Designing an antibody Fv against a RelE/ParE family toxin

The target is a type II toxin-antitoxin system RelE/ParE family toxin from a Candidatus Woesearchaeota archaeon. The site poses a problem of mixed chemistry: greasy and aromatic side chains lie among acidic ones, across strands, loops and helices. A binder has to cover the nonpolar patches without leaving polar groups stranded. All structures and binding effects here are computed, and none has been checked by experiment.

Target sequence: MFSLELSSHAIRFLNKADKALAKRIMERIKRLTENPYPSEMVRIENRKEKVYRIRVGDYRVLYTVDLPIIYILDIDKRESIYHK

Starting Fv: VH: EVQLVQSGAEVKKPGESLKISCKGSGYTSTYYLIGWVRQMPGKGLEWMGIIMLAGSEKRYSPSFQGQVTISADKSISTAYLQWSSLKASDTAMYYCARFGYNNPSLEFWGQGTLVTVSS VL: DIVMTQSPDSLAVSLGERATINCKSSQSLYRSVSGKNYLAWYQQKPGQPPKLLIYWASTRASGVPDRFSGSGSGTDFTLTISSLQAEDVAVYYCQQLVSPTITFGQGTKVEIK

The predicted pose of the binder on its target:
């Protein structure tokens, strides 16, 4: 099992999220500790660092893998285009 | 039951190559993390590096980068530690270890492989 | 690299008495999101591989007798053997996992006085 480390941004997001959302995101993040490269994972292009993304509903989780540690860099809602 | 079985003791001369093995059993196929630990005679434990068998991704401790090769064959659940040219200072006990299921600690250990390098 | 320093280097304790081993890290091992200290203790008896005793600073591994306990937080940790038994003669190591390069303490040898 990988060790898990969360950024201060990810921690603040989880603390502000409603309980059900925070639980769902944490369950998906925990599965990364068993398999850091799930089939739905996407590597973020145009970076020298290997940054990966998974999605949980309308949210994305960005992370890196630096064996044996998984670093959760950010959790945010997917951007939407505003007409205003 | 998780078991790690290492290859037998080796007696070698300086300049010879060597590849030792660590075969795992007793667990289902997942992303296994196997680490290697050196213990020189009468000394403490030294972390050498780690490999994830499923992806063959690996990371060396800085003091061992370029000194050894860590590799794996996931089809037979086996990790390897390899030297291209042994030195007398490579004389040591070598352990493989696997991380626990529910904690990031070295819960499972092989029996060790004693490597003796002498003229 | 995080430096792990154990004290003492060796310790002689009478059978049935308490043995106390200290481990200090050069950086905090506490992580607030998990609420865990990423510190493990290992026992190595002569001629044997190391055996995990304690993880997350204070959680006993399966099959470890309850006379072994871990405590501490941040940078200062303690392994306690409440009533030393003959089979507890070993070298004990602490180990951190908050950095990608795992490091061990130098070891503490425990002997019967």

Binder residues are marked VH or VL and numbered sequentially along each chain. Each trial is made from, and compared with, the current lead, which is initially the starting Fv.

Trial 1. What does VH Tyr31Gln, in CDR-H1, do to binding? Prediction: binding stays about the same. The tyrosine rests against target Glu34 and Asn35, while the glutamine cannot be placed reliably. The ring may be dispensable, but the lead is unchanged.

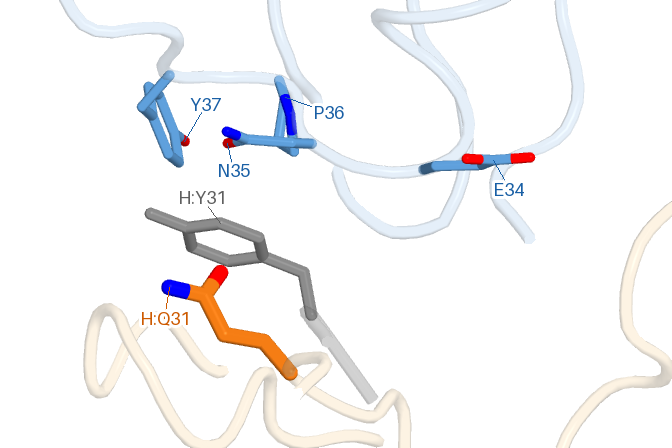
VH Tyr31Gln is overlaid on the earlier pose near target Glu34 and Asn35, with the old side chain gray, the new one orange and target residues blue. Throughout, dashed lines are the polar contacts of just the one model drawn; the text goes by what most predictions agree on, which may be fewer bonds.

Trial 2. How does VH Tyr31Phe fare at the same position? Prediction: it makes little difference to binding. Phenylalanine keeps the ring and drops the hydroxyl, though its position is also uncertain. Neither variant suggests a strict need for tyrosine beside target Glu34 and Asn35. The substitution is not kept.

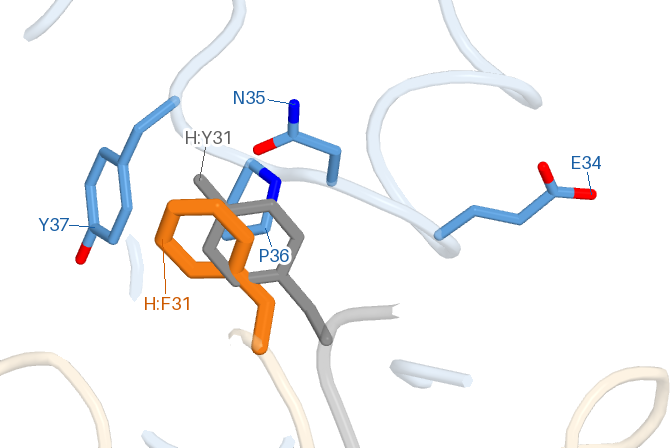
VH Tyr31Phe is shown with target Glu34, Asn35, Pro36 and Tyr37.

Trial 3. What follows from VH Tyr31Val + VH Leu33Val + VL Ser32Gly, in CDR-H1 and CDR-L1? Prediction: the variant is predicted to bind worse and is set aside. In the lead, VH Tyr31 meets target Glu34 and Asn35, VH Leu33 lies against target Phe2, and VL Ser32 grazes target Ile11. Smaller side chains could leave gaps, but the new geometry is unresolved and no single substitution can be blamed.

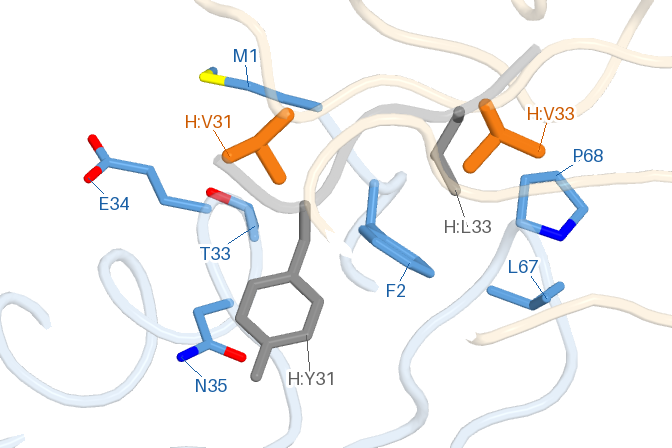
VH Tyr31Val and VH Leu33Val appear with target residues including Phe2, Glu34 and Asn35.

Trial 4. What is the effect of VH Arg59Lys + VL Leu97Asp, in CDR-H2 and CDR-L3? Prediction: the pair is predicted to weaken binding, so the lead stands. The arginine forms a salt bridge with target Asp66 and leans on Leu67, while the leucine covers target Pro68. Neither replacement has a dependable pose. Lysine lacks arginine's flat, branched tip, and aspartate suits a proline ring poorly, so either could be responsible.

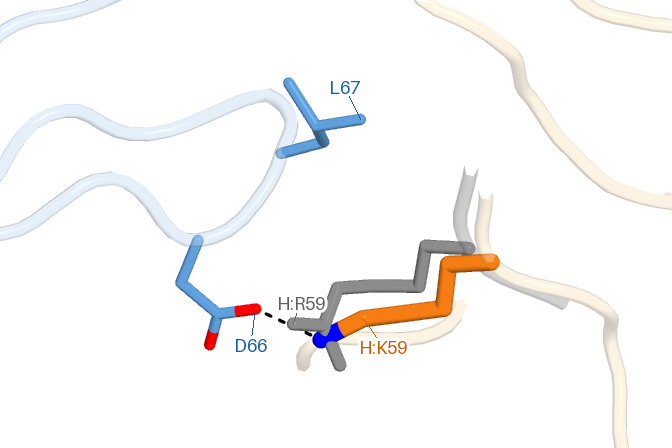
VH Arg59Lys is drawn beside target Asp66 and Leu67.

Trial 5. How does VL Leu97Phe compare? Prediction: binding is essentially unchanged. Leucine's contact with target Pro68 gives way to light contact with target Ser3 and Ile69. The position seems to tolerate a larger nonpolar group without profiting from it, and leucine stays.

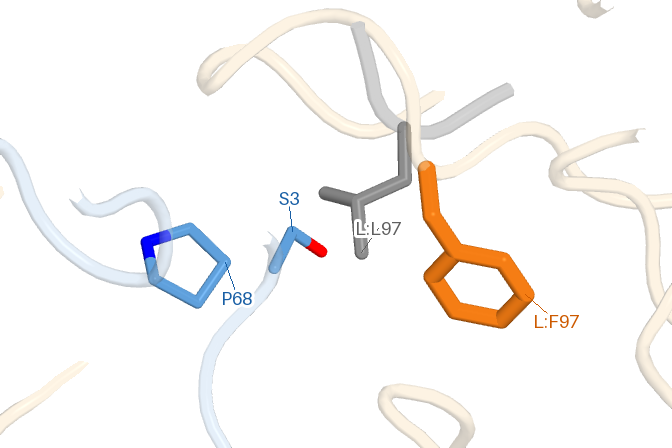
VL Leu97Phe is shown with target Ser3 and Pro68.

Trial 6. What happens with VH Gly55Arg, in CDR-H2? Prediction: this design is predicted to bind better and becomes the current lead. Glycine has no lasting contact, whereas arginine reaches target Tyr37. Its long chain and flat cationic tip are plausible partners for an aromatic ring. A backbone hydrogen bond from VL Leu97 to target Ser3 also appears and may contribute.

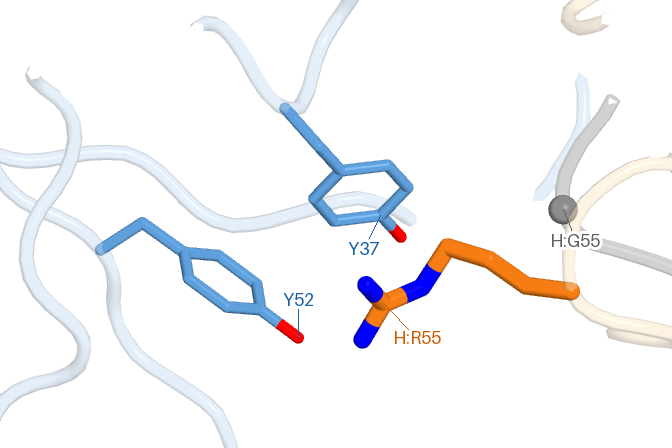
VH Gly55Arg appears with target Tyr37 and Tyr52.

Trial 7. What comes of VH Met52Leu + VL Ser34Leu, in CDR-H2 and CDR-L1? Prediction: together they are predicted to strengthen binding, and both join the lead. VH Leu52 keeps methionine's contacts with target Phe2, Tyr37 and Leu67 but gives up Pro36. VL Leu34 settles against target Leu4, where serine had no stable contact. That added nonpolar contact may outweigh the losses, which include VH Glu57 packing on target Tyr37, but the substitutions are not tested separately.

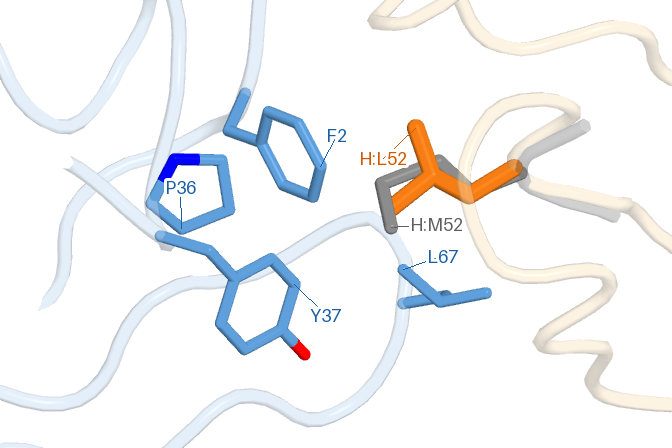
VH Met52Leu is drawn among target Phe2, Pro36, Tyr37 and Leu67.

Trial 8. How does VL Ile102Phe, in CDR-L3, affect binding? Prediction: it is predicted to weaken binding and is dropped. Both side chains contact target Pro68, but with phenylalanine, VH Arg59 loses target Leu67, VL Pro100 loses target Asp66, and the VL Leu97 hydrogen bond to target Ser3 disappears. The bulkier ring probably nudges its neighbors out of place.

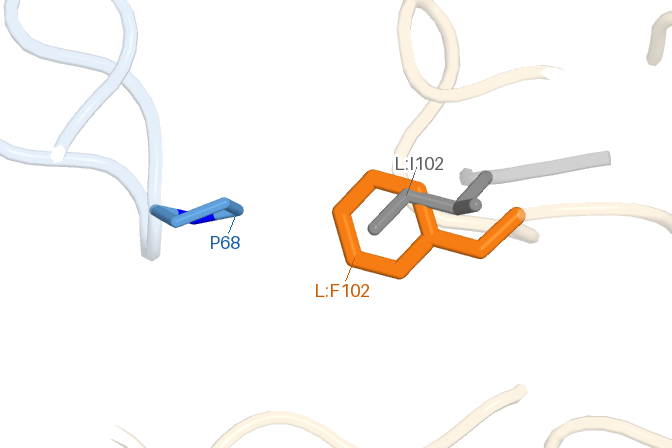
VL Ile102Phe is shown beside target Pro68.

Trial 9. What does VH Leu33Phe, in CDR-H1, do? Prediction: the variant is predicted to bind worse, so leucine remains. In the current lead, leucine touches both target Phe2 and Pro68, while phenylalanine keeps only Phe2. VL Ile102 also loses target Pro68, although VH Glu57 regains its packing on target Tyr37. The ring appears to spoil the fit around the proline.

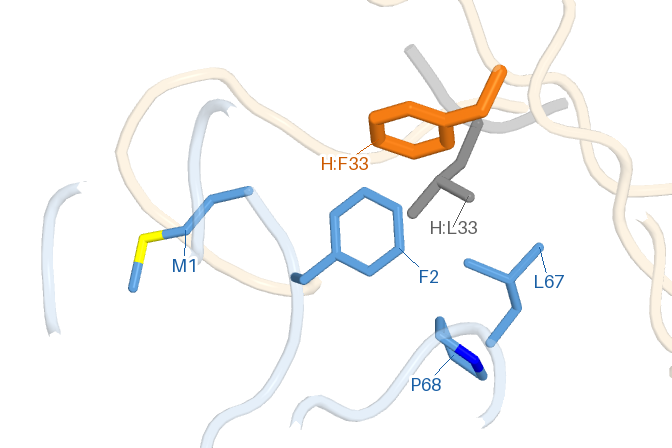
VH Leu33Phe appears with target Met1, Phe2, Leu67 and Pro68.

Trial 10. What results from VH Arg59His + VL Tyr38Val + VL Trp56Phe, in CDR-H2, CDR-L1 and CDR-L2? Prediction: the combination is predicted to weaken binding and is not adopted. Histidine only skims target Asp66 and Leu67, without arginine's salt bridge. Valine loosens tyrosine's contact with target Ser3, and phenylalanine loses tryptophan's faint contact with target Met1. VL Leu97 gains packing on target Ser3, apparently too little to compensate. The lost salt bridge is a likely cause, though it is not isolated.

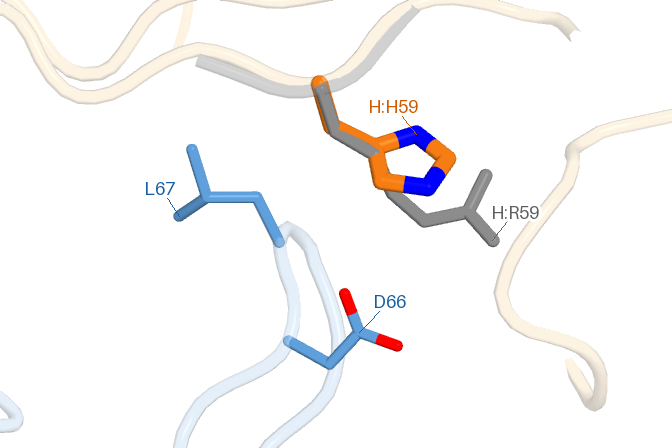
VH Arg59His is drawn with target Asp66 and Leu67.

Trial 11. How does the design respond to VL Pro100Glu, in CDR-L3? Prediction: it is predicted to bind worse, and proline is retained. Proline nestles against target Asp66 and Ile69. Glutamate makes a hydrogen bond to target Tyr71, and VL Trp56 gains packing on target Met1, but the new negative charge sits close to target Asp66. Repulsion and the lost proline contacts probably outweigh the gains.

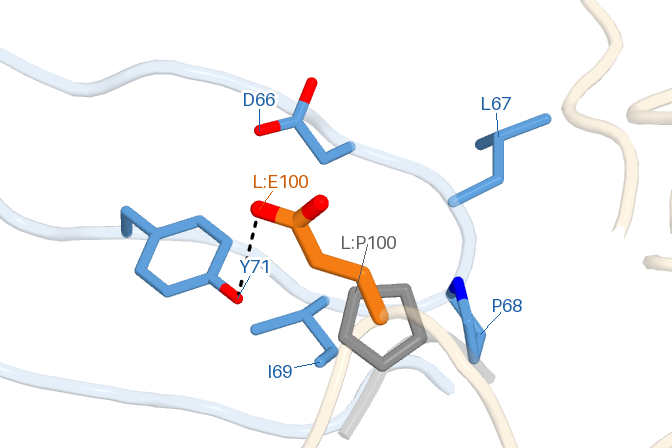
VL Pro100Glu is shown with target residues including Asp66, Ile69 and Tyr71.

Trial 12. What is the result of VH Ser29Asn + VH Glu57Asp + VH Tyr101Asp, one in each VH CDR? Prediction: the set is predicted to strengthen binding, giving a new lead. VH position 29 has no persistent contact either way, and VH position 101 only brushes target Met1 before and after. VH Asp57 trades glutamate's hydrogen bond to target Tyr37 and packing on Leu67 for marginal contact with both. VL Trp56 closes in on target Met1, but the contacts do not clearly explain the gain.

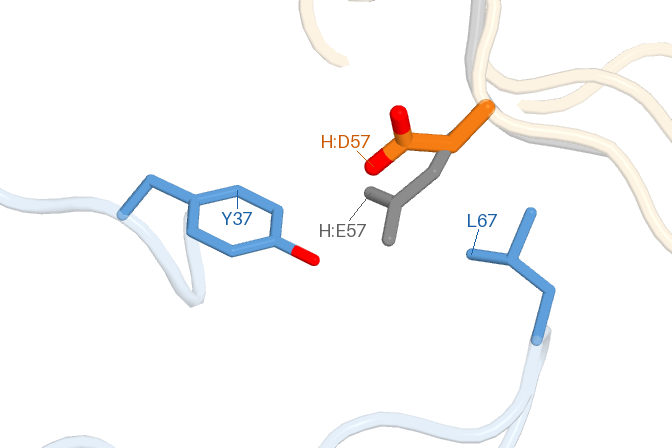
VH Glu57Asp appears beside target Tyr37 and Leu67.

Trial 13. How does VH Leu52Trp + VH Asn103Val + VL Pro100Ile, in CDR-H2, CDR-H3 and CDR-L3, turn out? Prediction: this variant is predicted to bind far worse and is discarded. In the lead, the leucine fits against target Phe2, Tyr37 and Leu67, the asparagine grazes target Met1, and the proline meets target Asp66 and Ile69. No replacement can be positioned with confidence. Tryptophan may crowd the site, or losing proline may reshape its loop, but the cause is unresolved.

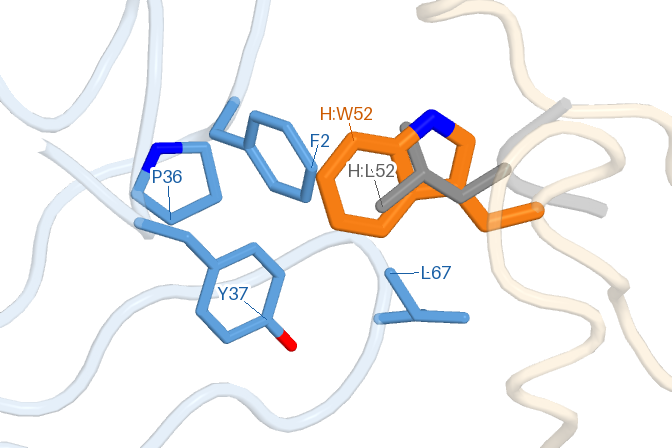
VH Leu52Trp is drawn among target Phe2, Pro36, Tyr37 and Leu67.

Trial 14. What does VL Val98Leu, in CDR-L3, bring? Prediction: it is predicted to strengthen binding and is carried forward. Valine lightly touches target Ile69 and Tyr71, and the longer leucine also reaches target Glu5. It may fill the space more fully, though such faint contacts are only a partial explanation.

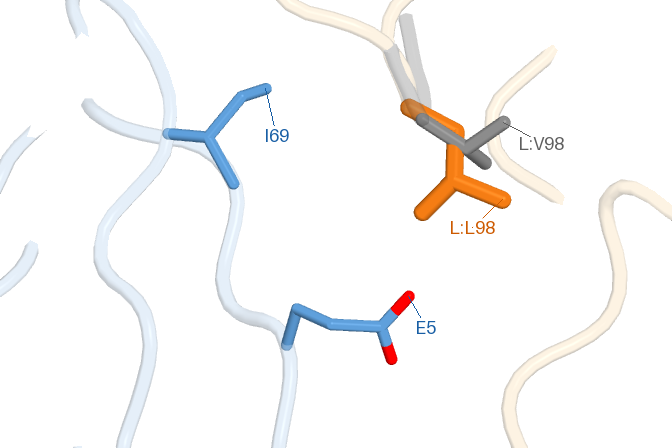
VL Val98Leu is shown with target Glu5 and Ile69.

Trial 15. What happens with VH Asp101Tyr + VL Arg31Ala, in CDR-H3 and CDR-L1? Prediction: the pair is predicted to weaken binding sharply, and the lead is kept. The restored tyrosine, like aspartate, scarcely reaches target Met1. Alanine loses both arginine's packing and its salt bridge with target Glu5. That loss is the likelier cause, although the reversal of a trial 12 substitution may also matter.

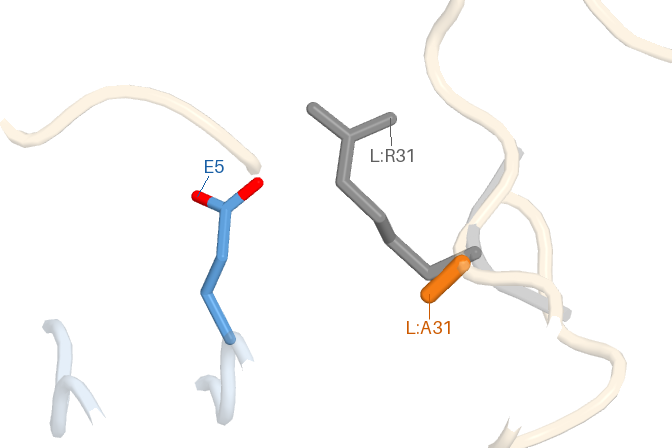
VL Arg31Ala appears beside target Glu5.

The best design is the lead from trial 14, which carries VH Ser29Asn + Met52Leu + Gly55Arg + Glu57Asp + Tyr101Asp and VL Ser34Leu + Val98Leu. It is predicted to bind far better than the starting Fv, with moderate confidence in the modeled interface.

Final Fv: VH: EVQLVQSGAEVKKPGESLKISCKGSGYTNTYYLIGWVRQMPGKGLEWMGIILLARSDKRYSPSFQGQVTISADKSISTAYLQWSSLKASDTAMYYCARFGDNNPSLEFWGQGTLVTVSS VL: DIVMTQSPDSLAVSLGERATINCKSSQSLYRSVLGKNYLAWYQQKPGQPPKLLIYWASTRASGVPDRFSGSGSGTDFTLTISSLQAEDVAVYYCQQLLSPTITFGQGTKVEIK

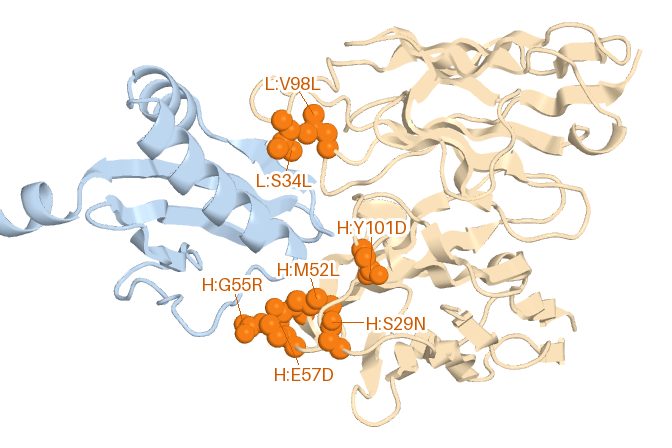
The whole final complex shows the target in pale blue and the binder in pale orange, with side chains that differ from the start as orange spheres.

The predictions favor a snug nonpolar core over target Phe2, Leu67 and Pro68, supplied by VH Leu33, Ile50, Leu52 and Phe99 and by VL Ile102. Around it, they favor arginines at VH 59 and VL 31 to pair with target Asp66 and Glu5, and at VH 55 to lie against target Tyr37. Leucines suit VL 34, beside target Leu4, and VL 98, near target Ile69, while proline suits VL 100. Hydrogen bonds tie VH Gly100, VL Leu97 and VL Tyr38 to target Met1, Ser3 and Leu4, respectively. VH 31 appears more forgiving. The predictions argue against phenylalanine at VH 33 or VL 102, against an acidic side chain near target Asp66 and, on evidence from combined substitutions only, against giving up either salt bridge.